A phenylalanine sat on one helix of the target, offering a greasy ring on a surface otherwise rich in charged and polar side chains. The target was a hemerythrin domain-containing protein from Legionella, possibly just one domain of it, and the binder was a 70-residue miniprotein. Every structure and binding verdict here came from computation, and none was checked by experiment.

Target sequence: MDIYDYLKKDHRKVSDLFKQFADAKTHERKKEIIDFLAQELLVHARSEQDTFYKLLESFNESKEEVLHGRKEHQDIEKQLKEVMNSMDSMADLEKKVQKLKEIVEHHVDEEESEIFDQAKDVLSEEDAYMIKEQMHDRKVQYYQNINI

Starting binder: MTREEILKEIFKKMTLEEQAEFLKMLQAAMRARKGMGPTSAAHALTDTYELLLEQFIKKDKEDNKEEKKQ

Backbone model:
């Protein structure tokens, strides 16, 4: 599995968690799903920034799009804090989660189109396998250290 | 049958609530390793967590598909 398939797999996991949130009938179940979603989003975003983005940032061709992607990660983390601060109100929680989903979907669409295209112009297939292994290694560390 | 296949079969037999609690236990086990680094045991724990989280997500979809088919 290369970095592109690895990132798509993470993006589908997040999308499915948003669907489970929407489908859940109780406040308790929605809060449980948000706890999973928050961890997966933060581990993904931070491990990606330390590896894939750091590598792409070293190329003039991809540097600007990566800076935009980092800004979108900041927006995701900011909105995630809003979600976590709204856990006690179902109506507030649902509203904040809908906004989070929109920010995440916009980011995912740009990443899987523009960022991937630019990455393929500067990275070999061997680079794509190497950076996936580095990202997975960083994920292991973030699962140990992340706190929401 | 591989170790992963055995774990999937055991996890599949749990209720949705039991599956969620088991995933939370794995999260706690990962956090208990704070500062220990990405050892082979940490990789195995993370891989198990991700495998079962994927099953948790897919189980909800399969249950919904079965109900619609009826």

In the starting model, the binder met the target with its second and third helices and the loop between them. Each round tested a mutation on the current lead, the best design up to that point.

Round 1 tried p.Ala20Leu, which was predicted to weaken binding greatly. The binder's Ala20, in helix 2, had rested against the target's Glu32, but leucine found no steady partner. The binder shifted, and its loop lost contacts with the target's Val140 and Gln144. The larger side chain probably did not fit the original arrangement.

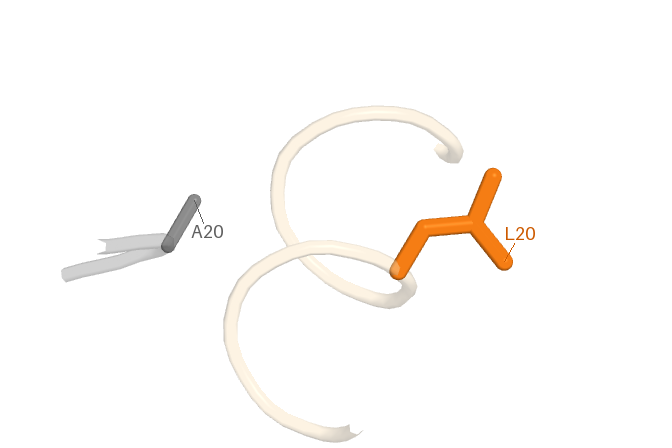
The p.Ala20Leu site, with the old binder laid onto the new pose and no target residue near enough to draw; close-ups show old side chains in gray, new ones in orange and target residues in blue. Each close-up shows one of several predicted models, with close polar atoms joined by dashes; some don't hold up in repeat predictions, and the text doesn't count them.

With p.Thr46Lys in round 2, the modelled interaction got much weaker. Thr46, in binder helix 3, had nestled against the target's Val140 and Tyr143, and the variant could not be placed reliably. A long, charged side chain was presumably a poor match for that compact, largely nonpolar spot.

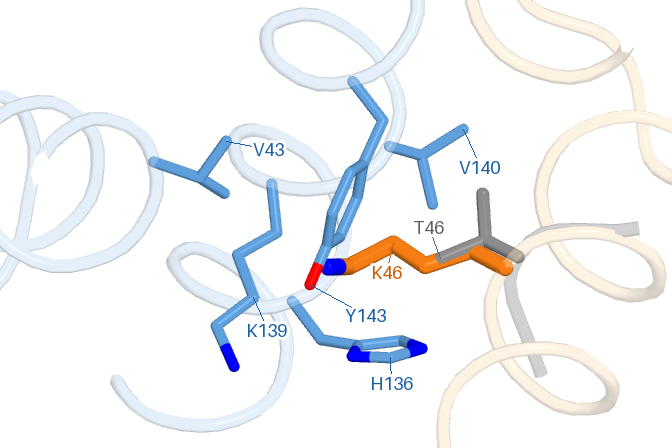
The p.Thr46Lys variant overlaid on the earlier pose, near target Val43, His136, Lys139, Val140 and Tyr143.

Round 3 brought p.Arg33Lys, and predicted binding was essentially unchanged. Near the end of binder helix 2, both residues lay against the target's Gln144, suggesting that either long, basic side chain would serve. The current lead kept arginine.

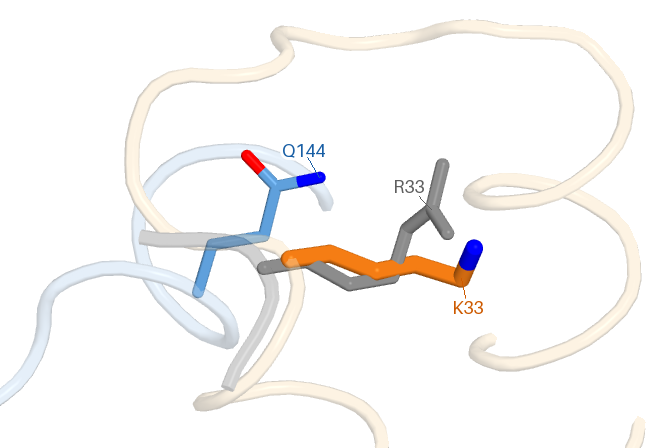
The p.Arg33Lys site beside target Gln144.

In round 4, p.Glu50Leu was predicted to destabilize the complex severely. From binder helix 3, Glu50 had formed salt bridges with the target's Lys13 and Lys139 and a hydrogen bond with Tyr143. Leucine could offer neither kind of bond, and no dependable pose emerged. Those attractions apparently outweighed any repulsion from the target's nearby Asp10 and Glu40.

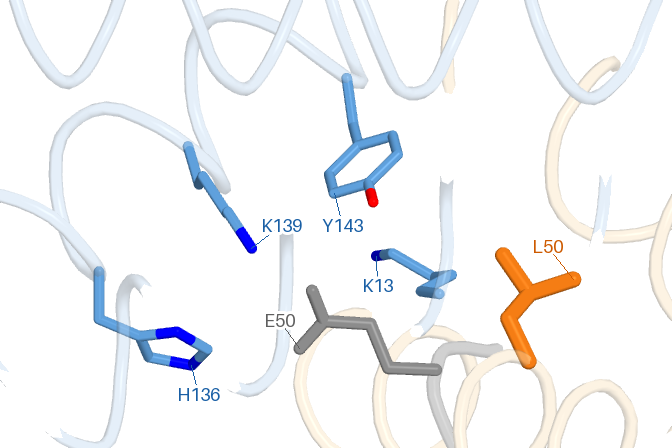
The p.Glu50Leu variant overlaid on the earlier pose, with target Lys13, His136, Lys139 and Tyr143.

Round 5 tested p.Asp60Gly, and this variant was predicted to bind more tightly. Asp60, far along binder helix 3, had pressed against the target's Gln20, whereas glycine only grazed Gln20 and Arg29. With no new bond to explain the gain, removing the side chain may have relieved crowding or the cost of partly burying a charge. This design became the current lead.

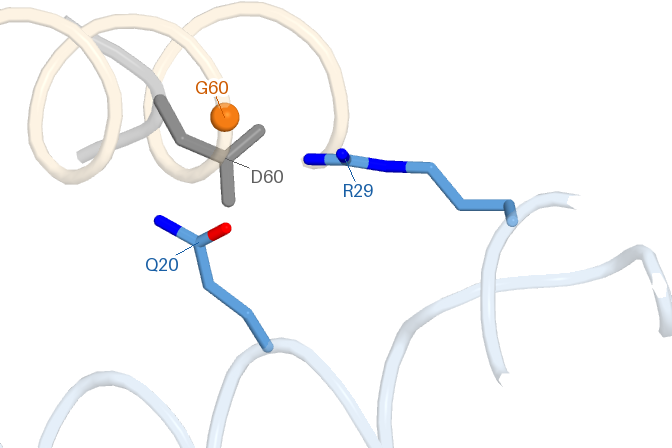
The p.Asp60Gly site with target Gln20 and Arg29.

Round 6 introduced p.Phe56His, which made the modelled interaction far weaker. The binder's Phe56, in helix 3, had packed ring against ring with the target's Phe36. With histidine, the model settled on no convincing arrangement, perhaps because a smaller, more polar ring covered that hydrophobic surface poorly.

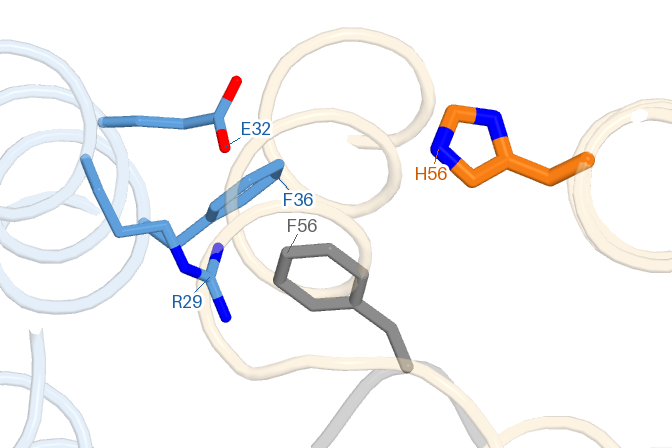
The p.Phe56His variant overlaid on the earlier pose, near target Arg29, Glu32 and Phe36.

Next came p.Met30Leu in round 7, with little effect on predicted binding. Leucine leaned on the target's Tyr143 from helix 2 just as methionine had, so either hydrophobic residue seemed adequate. The binder's Arg33 picked up a hydrogen bond to target Gln144, but the mutation was not carried forward.

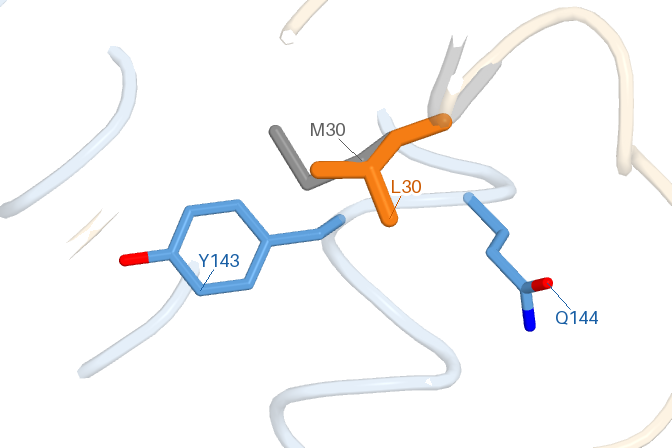
The p.Met30Leu site with target Tyr143 and Gln144.

Round 8 made p.Gly60Gln, and the variant was predicted to bind far more weakly. Glycine had only brushed the target's Gln20 and Arg29, and glutamine left the binder without a trustworthy pose. Since both aspartate and neutral glutamine fared worse than glycine, limited room was a likelier explanation than charge alone.

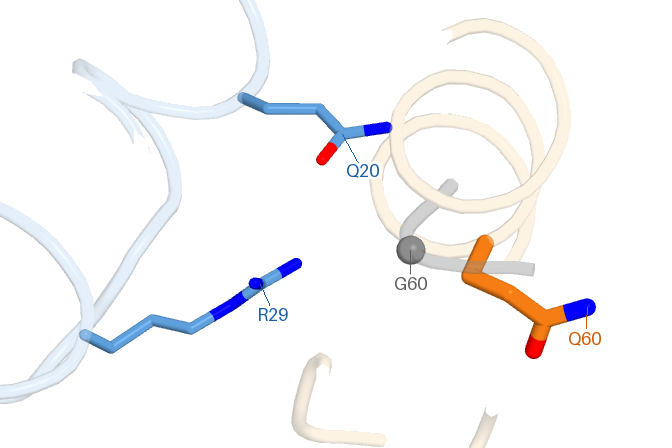
The p.Gly60Gln variant overlaid on the earlier pose, beside target Gln20 and Arg29.

In round 9, p.Leu53Met left the modelled interaction about as strong as before. Leu53, in binder helix 3, had touched the target's Phe36 and Glu40, while methionine kept only Phe36. The binder's Lys24 and Tyr49 gained packing nearby, which may have evened things out. Leucine stayed.

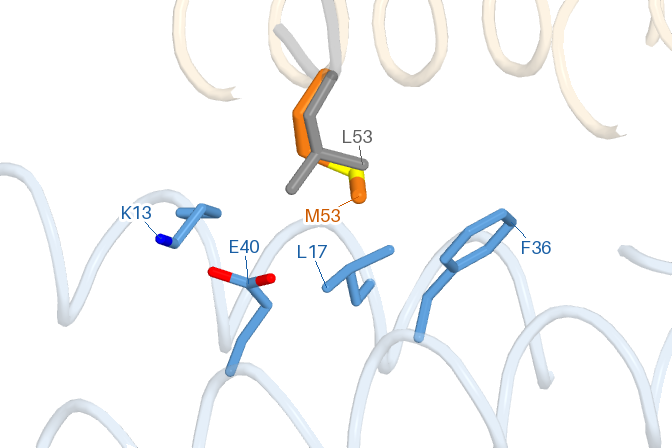
The p.Leu53Met site among target Lys13, Leu17, Phe36 and Glu40.

Round 10 tried p.Pro38Leu, again with no real change in predicted binding. Leucine in the binder's loop covered the same target residues as proline: Asp137, Val140 and Gln141. The backbone hydrogen bond from binder Gly35 to target Asn145 disappeared, as did the packing of binder His43 on Asp137, without evident cost. Proline was retained.

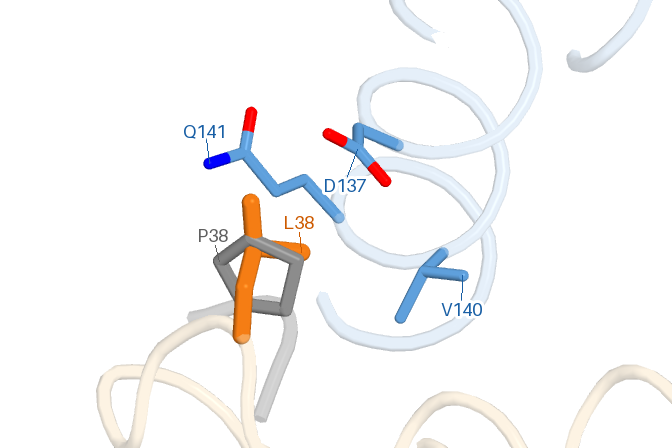
The p.Pro38Leu site with target Asp137, Val140 and Gln141.

The mutation in round 11, p.Leu23Lys, was predicted to weaken binding sharply. Leu23 had reached from binder helix 2 to the target's Phe36, and the lysine variant gave no reliable complex. Putting a charge into this hydrophobic contact was the likely problem.

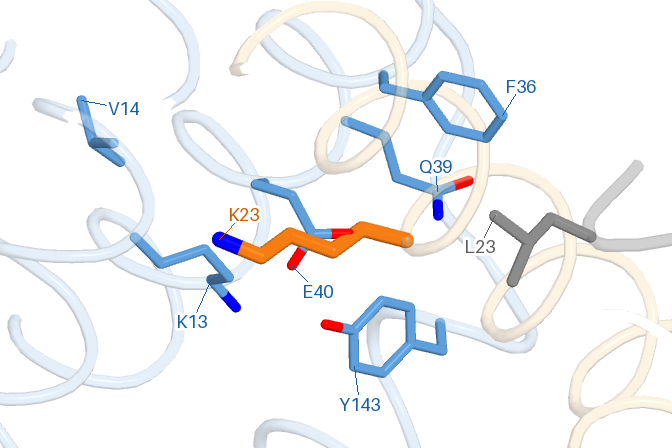
The p.Leu23Lys variant overlaid on the earlier pose, near target Lys13, Phe36, Gln39, Glu40 and Tyr143.

Round 12 tested p.Arg31Met, and the modelled interaction got much weaker, with no clear pose. In the current lead, Arg31 of helix 2 only skimmed the target's Gln39, Tyr143, Gln144 and Ile146, so its contacts did not explain so large a drop. It had hydrogen-bonded to Gln39 in the starting model, however, so its polar tip may have mattered.

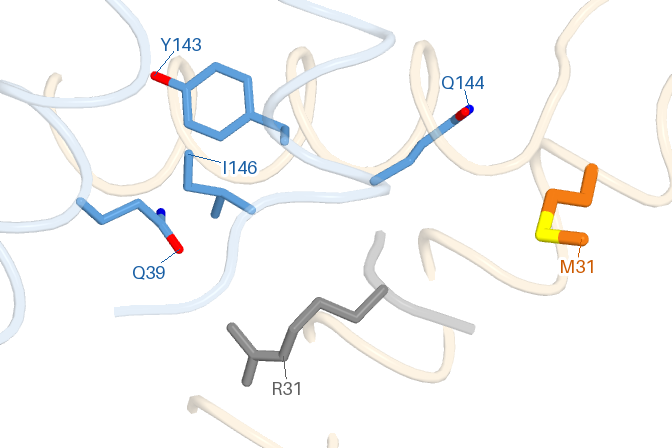
The p.Arg31Met variant overlaid on the earlier pose, with target Gln39, Tyr143, Gln144 and Ile146.

With p.Ala42Ser in round 13, predicted binding held roughly steady. Ala42, early in binder helix 3, had made only glancing contact with the target's Val140 and Gln144. Serine's hydroxyl added a hydrogen bond to Gln144, but binder Gly35 lost its bond to target Asn145, possibly an even trade. The current lead kept alanine.

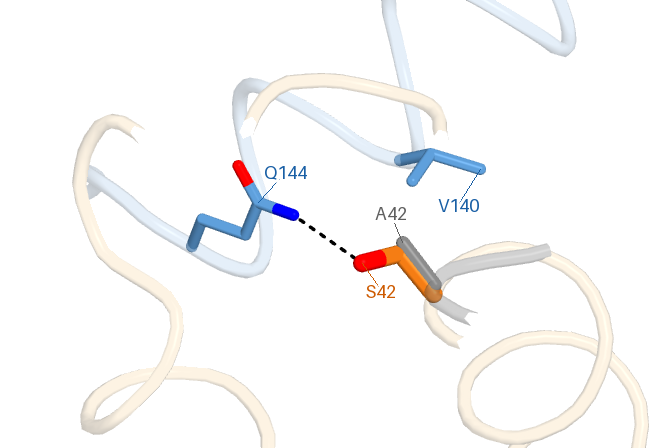
The p.Ala42Ser site with target Val140 and Gln144.

Round 14 introduced p.Lys61Phe, which was predicted to stabilize the complex. Lys61, in binder helix 3, had packed against the target's Asp16 and formed a salt bridge with it. Phenylalanine gave up that charge pair but spread across Asp16, Lys19 and Gln20. Polar side chains have nonpolar stems, and covering them was plausibly worth more than a salt bridge at the interface's edge. This variant, still carrying Gly60, became the current lead.

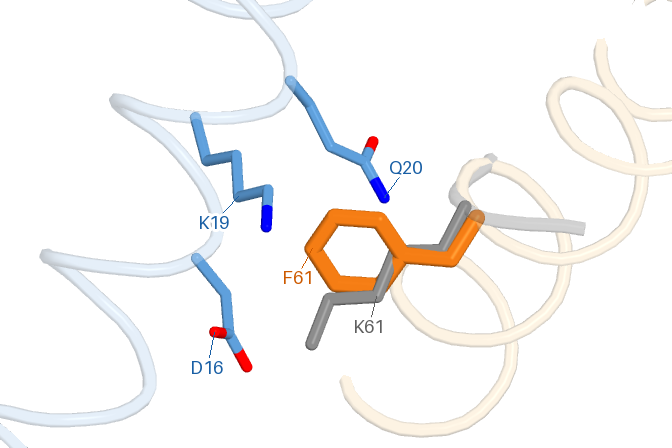
The p.Lys61Phe site with target Asp16, Lys19 and Gln20.

In round 15, p.His43Lys made little difference to the modelled interaction. His43, in binder helix 3, had hydrogen-bonded to the target's Asp137 and packed against it and Val140. Lysine replaced all this with a salt bridge to Asp137, while binder Gln27 lost touch with target Phe36. Either way of engaging the aspartate seemed workable, and histidine remained.

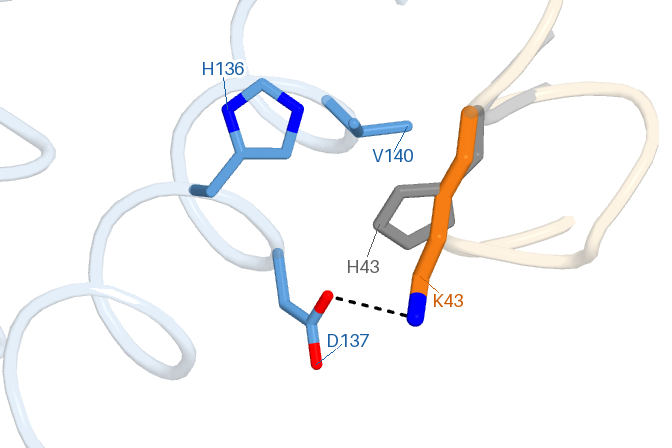
The p.His43Lys site with target His136, Asp137 and Val140.

Round 16 brought p.Phe56Tyr, which was predicted to bind about as tightly as the current lead. Tyrosine preserved the packing on the target's Phe36 and added hydrogen bonds to Arg29 and Glu32, while binder Glu50 regained its bond to target Tyr143. These extras did not earn it a place. Taken with the histidine result, this suggested that the six-membered ring was what counted.

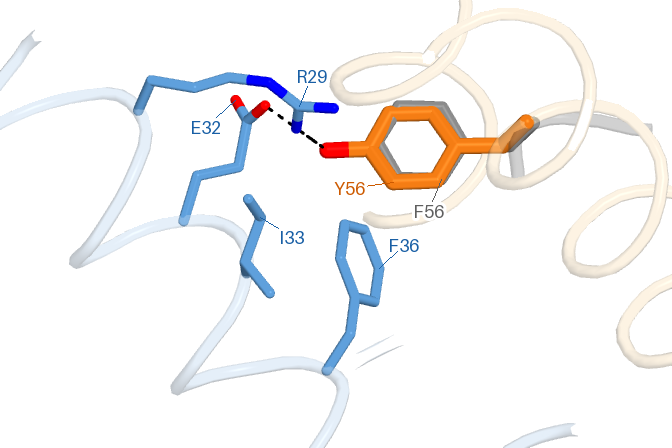
The p.Phe56Tyr site with target Arg29, Glu32, Ile33 and Phe36.

Round 17 tested p.Tyr49Phe, and this was predicted to destabilize the complex greatly. Tyr49, in binder helix 3, had hydrogen-bonded to the target's Gln39 and Glu40 while packing on Tyr143. Removing only its hydroxyl left no credible pose, pointing to those hydrogen bonds as an important anchor.

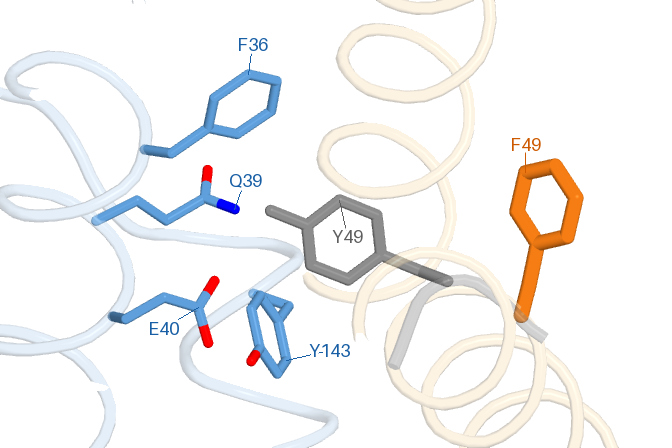
The p.Tyr49Phe variant overlaid on the earlier pose, with target Phe36, Gln39, Glu40 and Tyr143.

The best design overall was the one from round 14, carrying p.Asp60Gly and p.Lys61Phe. It had a confidently modelled interface and was predicted to bind more tightly than the starting binder.

Final binder: MTREEILKEIFKKMTLEEQAEFLKMLQAAMRARKGMGPTSAAHALTDTYELLLEQFIKKGFEDNKEEKKQ

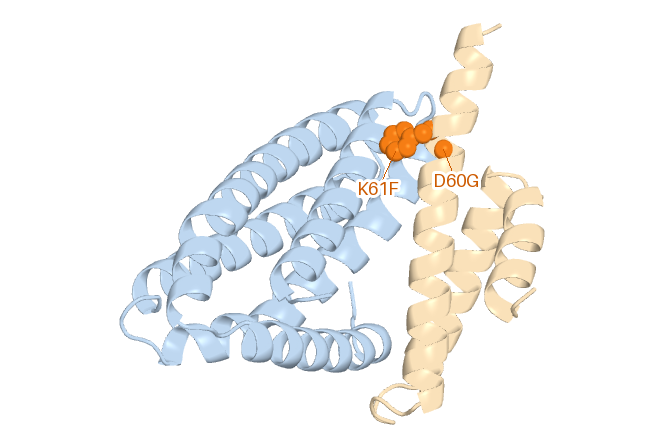
The whole final complex, with the target in pale blue, the binder in pale orange and the side chains that differ from the start as orange spheres.

For this target, the predictions favored a hydrophobic cover over Phe36, supplied by the binder's Leu23, leucine or methionine at 53, and phenylalanine or tyrosine at 56. They also favored specific polar partners: binder Tyr49 for the target's Gln39 and Glu40, binder Glu50 for its Lys139 and, less clearly explained, binder Arg31 near its Gln39. At the end of the interface, glycine at binder position 60 and phenylalanine at 61 suited the target's surface around Asp16, Lys19 and Gln20. Binder positions 30, 33, 38, 42 and 43 tolerated the substitutions tried.

The models argued against added bulk at binder positions 20 and 60, lysine at 23 or 46, histidine at 56, and removing the polar groups at 31, 49 or 50. New hydrogen bonds alone brought no predicted gain, so the better bet was to keep the existing anchors and improve the fit at the edge.